How does an antibody grip a surface that mixes acidic side chains, loop backbone and greasy patches? Charged and polar groups need partners to replace the water they lose, while nonpolar ones need a close fit. The site on this target, a bacterial DUF4926 domain-containing protein, poses both demands.

Target sequence: MNHPKVFADFHNADIQGRLRLNCIGTIEDLASQNFELQDGQLLTLYSEDLEVDGVVQYSTEENLWVAAIDWNAIKQLEDFAVQEKLLNL

Starting antibody Fv: VH: EVQLVQSGAEVKKPGASVKVSCKASGYNFASPFMHWVRQAPGQGLEWIGYIIPGPDKATYRRKFQGRVTMTADTSTSTVYMELSSLRSEDTAVYYCARIDYDSGINGLGYWGQGTLVTVSS VL: DVQVTQSPSSLSASVGDRVTITCRSSQSISDSDYRNTLSWYLHKPGKAPQLLIYEVSNRASGVPDRFSGSGSGTDFTLTISSLQPEDFATYYCQQRDGNRFTFGQGTKVEIK

A model of the two together, with the target as the first chain:
């Protein structure tokens, strides 16, 4: 059981804190996985070293798909990404 | 309306620490990123890093790693940036800033008024 | 790390002049998947920076149409079509590379 892992810009949140799924990188990740969004689906959202699971919802306010996330559950994958960046010092 | 109000100017000696605050209002504080930017006299703008206030997680520019700590207090809608082991070249105006995607603007559109930190021996 | 270089470092101009400032990134910005984009800011002493242009060519709210941005790849331009007295300031380009930002060194526009 795997839910798709797709890019999302974590800055790109609506007033309720849901991530808008309208970035080009998100659309490309969904297309490459041959995946179409449906209400209630689980996704893994990522941006660089940040990662969080979210639930797909349709925003009727903005007529676009969003992912509801728990902001306190965001993981920062520091051990690998930070270590690789520090090697450039 | 979105407002970012920073703490007042500081004068410090080399080797000390400074903690600058940025109190936010007019938006959901827990969700958006808060960035910190400084400008030393005669220098350009320099990005320091960001914090995500809700999970209280921060990322710093490599130059500042080990000397800067960013924290948030969601109960007061305030972020803090602490810079330790101060040197004279840390003399600068420090700004907090944020992107507000609610208006569709992918750029730092909201800035605090700036906090002057002077480091002198 | 991404490096961003502006040209010129300073310029002198008169009211009414057309001003062009260039910005070069060490990495291509047109690679869209993980959002690299370029913005322009105006900064006056004693004031907070002001966003002028985001996503290469979009004016921020309230920015006059004499300001325009263009470019792709590694090369970007801010143009002020007819300089006004309030436009004498320092201008910065800024690359967004995912969640990280890099500012150019700035271009000071002075009255001639």
């Amino acid at each position: 059981m795997n839910h798709p892992k797709v890019f999302a810009d974590f800055h790109n949140a609506d007033i309720q804190g849901r991530l808008r799924l309208n970035c080009i990188g998100t659309i490309e990740d969904l297309a490459s996985q041959n995946f179409e969004l449906q209400d209630g689906q689980l996704l893994t959202l990522y941006s660089e070293d940040l990662e969080v699971d979210g639930v797909v919802q349709y925003s009727t306010e903005e007529n676009l798909w969003v992912a509801a996330i728990d902001w306190n559950a965001i993981k920062q994958l520091e051990d690998f990404a930070v270590q690789e960046k520090l090697l450039n010092l | 309306e979105v407002q970012l109000v920073q703490s007042g100017a500081e004068v410090k000696k080399p080797g000390a620490s400074v903690k600058v605050s940025c109190k936010a209002s007019g938006y959901n504080f827990a969700s958006p990123f808060m960035h910190w930017v400084r400008q030393a006299p005669g220098q350009g703008l320099e990005w320091i890093g960001y914090i995500i206030p809700g999970p209280d997680k921060a990322t710093y520019r490599r130059k500042f790693q080990g000397r800067v700590t960013m924290t948030a207090d969601t109960s007061t809608s305030t972020v803090y940036m602490e810079l330790s082991s101060l040197r004279s070249e840390d003399t600068a105006v420090y700004y907090c800033a944020r992107i507000d995607y609610d208006s569709g603007i992918n750029g730092l559109g909201y800035w605090g008024q700036g906090t002057l930190v002077t480091v002198s021996s | 790390d991404v490096q961003v270089t502006q040209s010129p470092s300073s310029l002198s101009a008169s009211v009414g002049d057309r001003v062009t400032i260039t910005c070069r990134s060490s990495q291509s910005i047109s690679d869209s998947d993980y959002r690299n984009t370029l913005s322009w800011y105006l900064h006056k002493p004693g004031k907070a920076p002001q966003l002028l242009i985001y996503e290469v060519s979009n004016r921020a709210s309230g920015v006059p149409d004499r300001f325009s941005g263009s470019g792709s790849g590694t090369d970007f331009t801010l143009t002020i079509s007819s300089l006004q007295p309030e436009d004498f300031a320092t201008y910065y380009c800024q690359q967004r590379d995912g969640n990280r930002f890099t500012f150019g060194q700035g271009t000071k526009v002075e009255i001639k």

All structures and outcomes here come from computation, not experiment. Each step is compared with the reference, the best design so far. Numbering runs sequentially along each chain, and residues without a heavy-chain or light-chain label belong to the target.

Problem: Heavy-chain P32, in CDR-H1, has no stable contact with the target. Does a variant with P to Y at position 32 outperform the starting design?

Solution: Yes, it is predicted to outperform, and it becomes the reference. The tyrosine hydrogen-bonds to the backbone of D14, though the gain may owe more to freeing the loop from a rigid proline.

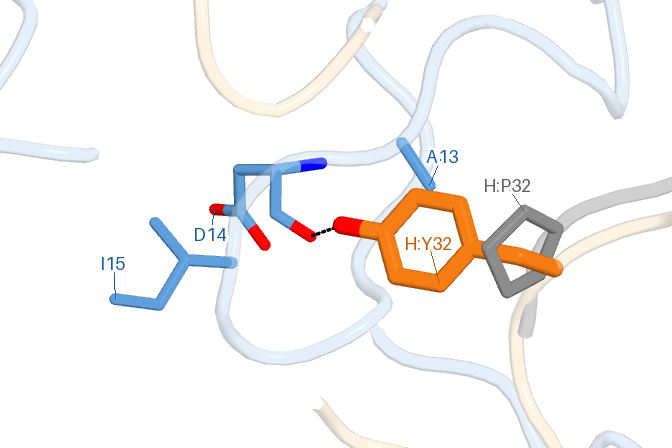
Heavy-chain P to Y at position 32, with the old side chain gray, the new one orange and target A13, D14 and I15 blue. Dashes in these pictures mark polar contacts in a single prediction; the text goes by what most predictions agree on, which may be fewer bonds.

Problem: Heavy-chain S31 rests against W71 and hydrogen-bonds to it. What would you expect from S to K at position 31?

Solution: Expect roughly unchanged binding, so the reference stays. Lysine still lies against W71 and bonds to the Q16 backbone, possibly an even trade.

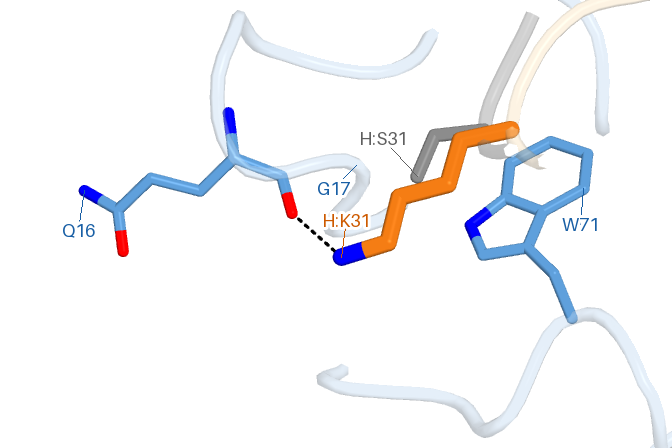
Heavy-chain S to K at position 31, with target Q16, G17 and W71.

Problem: This step combines heavy-chain S to G at position 31 with light-chain R to Y at position 35 and G to S at position 98. The serine bonds to W71, the arginine touches F7 and D9 and pairs with E48, and the glycine grazes E48. Would this be a step backward?

Solution: Yes, predicted binding worsens, and the changes are dropped. Light-chain S98 bonds to S47, but the W71 hydrogen bond and E48 salt bridge disappear. No single change can be blamed.

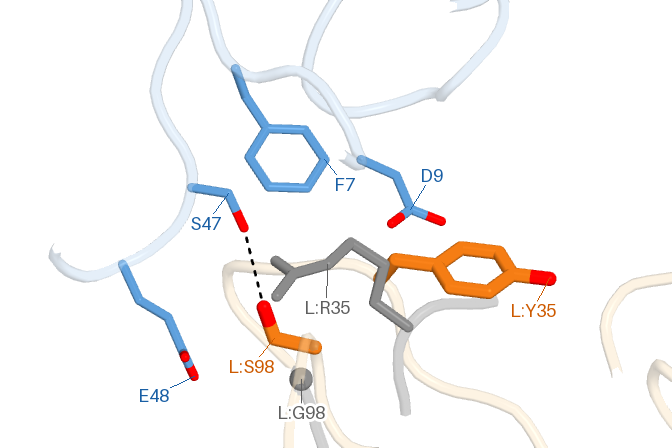
Light-chain R to Y at position 35 and G to S at position 98, with target F7, D9, S47 and E48.

Problem: Heavy-chain T59, in CDR-H2, hydrogen-bonds to Q76. Does T to V at position 59 enhance affinity?

Solution: No, modelled affinity is diminished, so threonine stays. Valine is similar in size but only brushes Q76, which points to the missing hydroxyl as the cause.

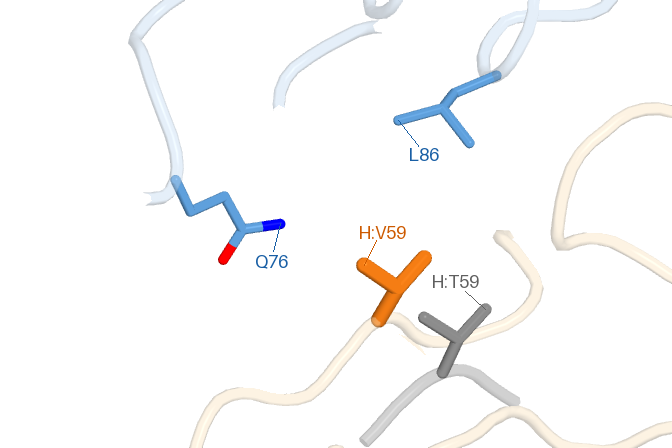
Heavy-chain T to V at position 59, with target Q76 and L86.

Problem: Light-chain D33, in CDR-L1, has no consistent partner on the target. Rate D to R at position 33: helps, hurts, or neutral?

Solution: It helps in the prediction and is carried forward. Arginine forms salt bridges with E28 and D29, lies against F7 and G25, and hydrogen-bonds to Y46 and the backbone at I24 and G25. Simply removing a negative charge near this acidic helix may supply much of the benefit.

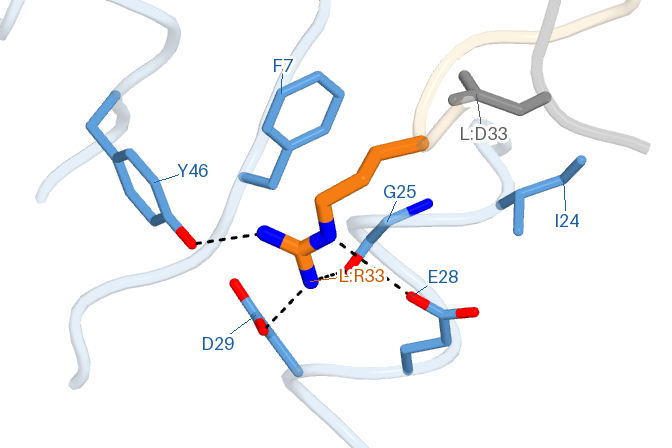
Light-chain D to R at position 33, with the old binder laid onto the new pose beside target F7, G25, E28, D29 and Y46.

Problem: Heavy-chain Y50 skims D49 and Q76, heavy-chain G54 skims W71 and N72, and light-chain R33 pairs with E28 and D29. Do heavy-chain Y to S at position 50 and G to P at position 54, plus light-chain R to E at position 33, leave binding intact?

Solution: No, they impair computed binding and are set aside. Glutamate keeps touching F7 and G25 but loses the salt bridges and is probably repelled by the acids. Heavy-chain T59 also loses its bond to Q76, so the cost may be shared.

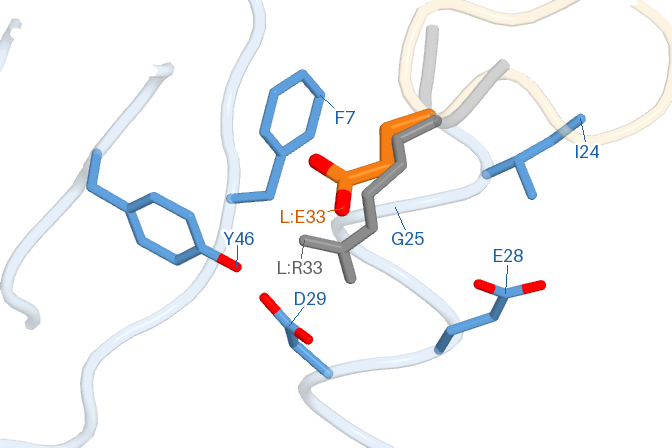
Light-chain R to E at position 33, with target F7, G25, E28 and D29.

Problem: Heavy-chain I52, in CDR-H2, nestles against L50 and W71. Does a variant with I to P at position 52 outperform the reference?

Solution: No, it is predicted to underperform, and isoleucine stays. Proline holds neither contact, likely leaving this hydrophobic patch poorly covered, and it may also distort the loop.

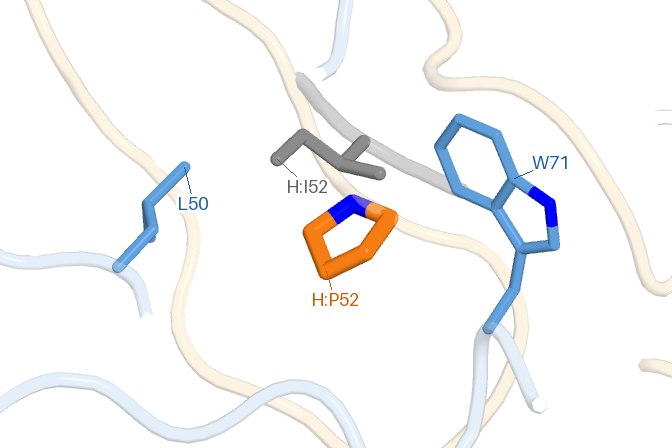
Heavy-chain I to P at position 52, with target L50 and W71.

Problem: Light-chain R33 engages the acidic helix, light-chain R35 now only grazes N22 and C23, and light-chain R96, in CDR-L3, holds D9 and H11. What would you expect from R to N at position 33, R to G at position 35 and R to Q at position 96?

Solution: Expect about the same binding, so the reference stands. Asparagine keeps F7 and G25, glycine brushes I24, and glutamine hydrogen-bonds to D9. The lost salt bridges may be dispensable, or offset by new bonds from light-chain Y34 and light-chain N99 to S47.

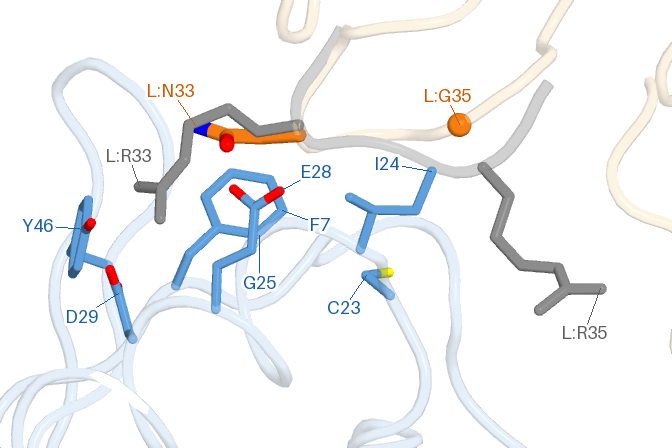
Light-chain R to N at position 33 and R to G at position 35, with target F7, I24, G25, E28 and D29.

Problem: Heavy-chain G54 makes only glancing contact with W71 and N72. Would G to S at position 54 be a step backward?

Solution: No, the prediction is more like standing still, and glycine remains. Serine adds a hydrogen bond to N72, which perhaps just repays the cost of displacing water.

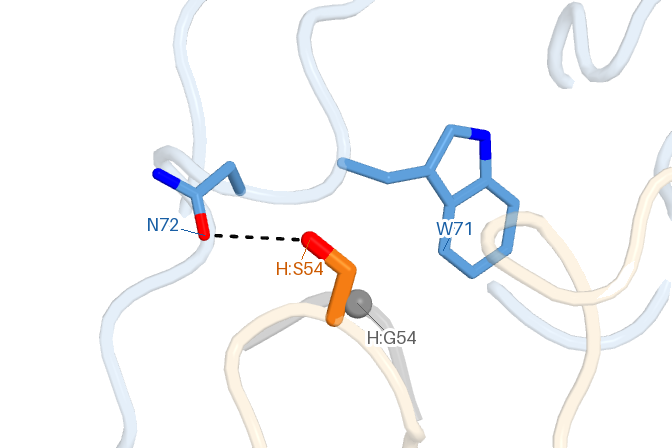
Heavy-chain G to S at position 54, with target W71 and N72.

Problem: Heavy-chain Y101, in CDR-H3, leans on H11 and N12 while its backbone bonds to R20. Does Y to D at position 101 enhance affinity?

Solution: No, computed affinity is comparable, and tyrosine is retained. Aspartate preserves those contacts and adds bonds to the backbone of N12 and A13, suggesting that the ring is replaceable.

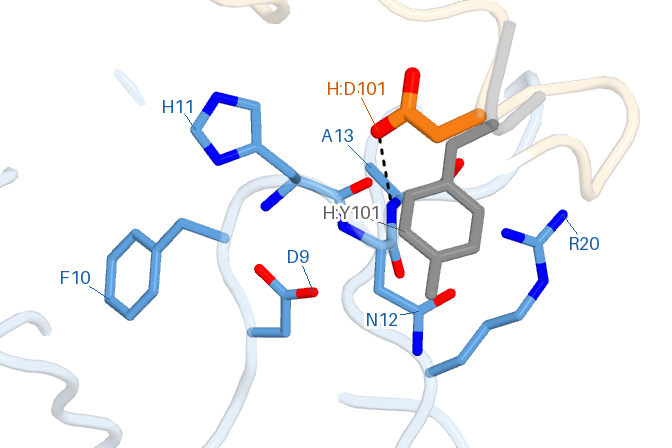
Heavy-chain Y to D at position 101, with target H11, N12, A13 and R20.

Problem: Heavy-chain Y32 hydrogen-bonds to the D14 backbone. Rate Y to N at position 32: helps, hurts, or neutral?

Solution: Neutral in the model, so the reference is unchanged. Asparagine makes no lasting contact, which suggests that tyrosine's earlier advantage comes largely from replacing proline.

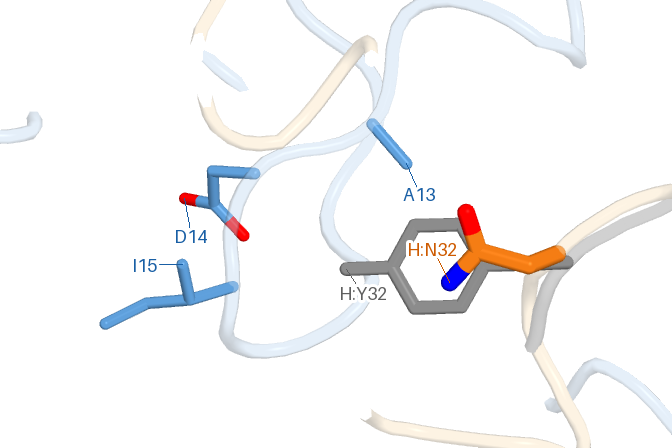
Heavy-chain Y to N at position 32, with target A13, D14 and I15.

Problem: Heavy-chain T59 bonds to Q76, heavy-chain I99 touches H11, and light-chain R33 pairs with E28 and D29. Do T to P at position 59, I to V at position 99 and R to Y at position 33 together leave binding intact?

Solution: No, predicted binding is impaired, and none is kept. Valine still touches H11, and tyrosine meets G25 and E28 and bonds to D29, without salt bridges. Proline loses the Q76 bond, a plausible contributor given the earlier result at that position.

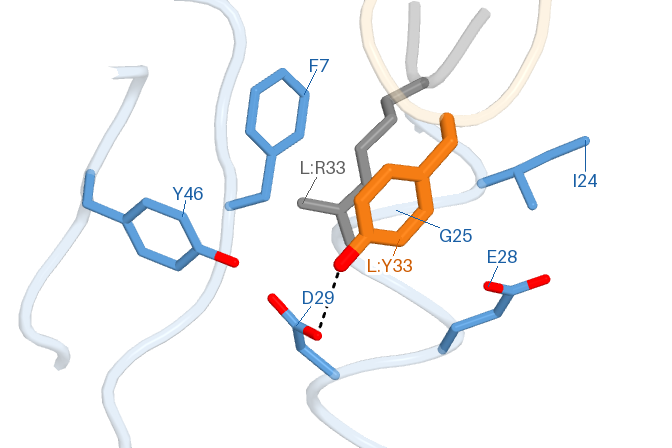
Light-chain R to Y at position 33, with target G25, E28 and D29.

Problem: Heavy-chain S31 touches W71, heavy-chain Y32 bonds to the D14 backbone, and light-chain R35 skims N22 and C23. Does a variant with S to V at position 31, Y to R at position 32 and R to G at position 35 outperform the reference?

Solution: Yes, it is predicted to outperform, and all three changes are kept. Valine fits against G17 and W71, arginine bonds to the backbone of H11, A13 and D14, and glycine grazes I24. Arginine's hydrogen-bond donors suit backbone carbonyls and valine adds nonpolar surface, but the credit cannot be divided.

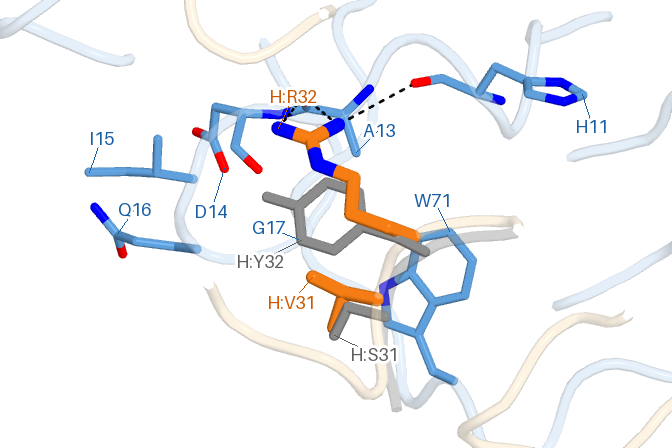
Heavy-chain S to V at position 31 and Y to R at position 32, with target H11, A13, D14, G17 and W71.

Problem: Heavy-chain G54 still sits just within reach of W71 and N72. What would you expect from G to A at position 54?

Solution: Expect little difference in binding, so glycine stays. Alanine settles against both residues, but heavy-chain P55 loses contact with W71, and the effects may cancel.

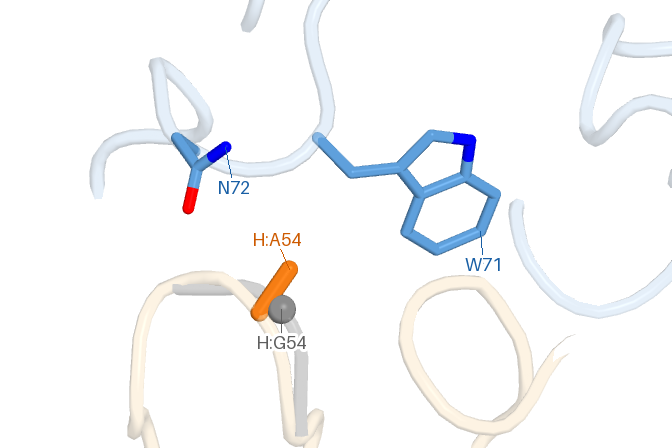
Heavy-chain G to A at position 54, with target W71 and N72.

Problem: Heavy-chain V31 touches G17 and W71, and heavy-chain F33 contacts F10, H11, L50 and W71. Light-chain Y34 lies against F7 and D9 and bonds to E48. Would V to Y at position 31, F to W at position 33 and Y to R at position 34 be a step backward?

Solution: No, modelled binding holds level, and the reference stays. Tyrosine adds Q16, tryptophan bonds to the F10 backbone but leaves W71, and arginine forms salt bridges with D9 and E48. Meanwhile heavy-chain R32 loses its bonds to H11 and D14, perhaps offsetting the gains.

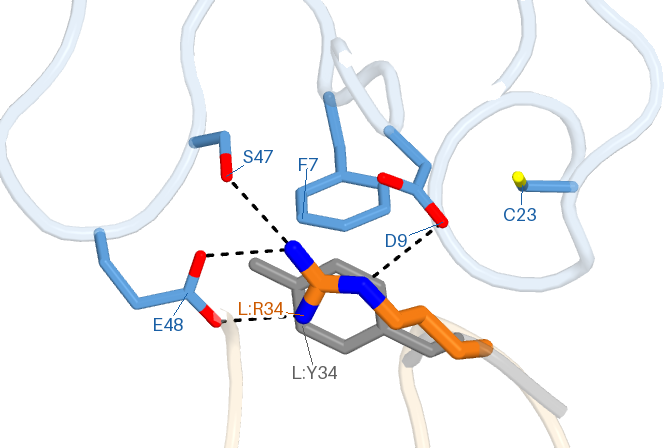
Light-chain Y to R at position 34, with target F7, D9 and E48.

The best design overall carries heavy-chain V31 and R32 and light-chain R33 and G35. It is predicted to bind far better than the start, with a confidently modelled interface.

Final sequence: VH: EVQLVQSGAEVKKPGASVKVSCKASGYNFAVRFMHWVRQAPGQGLEWIGYIIPGPDKATYRRKFQGRVTMTADTSTSTVYMELSSLRSEDTAVYYCARIDYDSGINGLGYWGQGTLVTVSS VL: DVQVTQSPSSLSASVGDRVTITCRSSQSISDSRYGNTLSWYLHKPGKAPQLLIYEVSNRASGVPDRFSGSGSGTDFTLTISSLQPEDFATYYCQQRDGNRFTFGQGTKVEIK

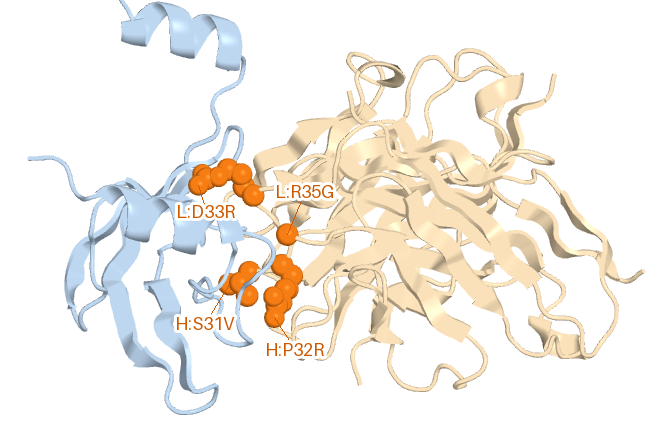
The final complex, with the target pale blue, the binder pale orange and side chains that differ from the start as orange spheres.

So what does this target want? The predictions favor nonpolar cover around L50 and W71, supplied by heavy-chain V31, F33, I52 and P55, and a hydroxyl at heavy-chain position 59 for Q76. In the favored design, H11 is surrounded by heavy-chain H35, I99 and Y101 and light-chain R96 and N99, while heavy-chain R32 bonds to that loop's backbone. Facing E28 and D29, arginine suits light-chain position 33, although a combination containing asparagine does about as well.

The predictions argue against an acid at that light-chain position, proline at heavy-chain positions 32 and 52, and giving up the Q76 bond. Extra contacts alone, such as those from heavy-chain positions 54 and 101, need not improve computed binding.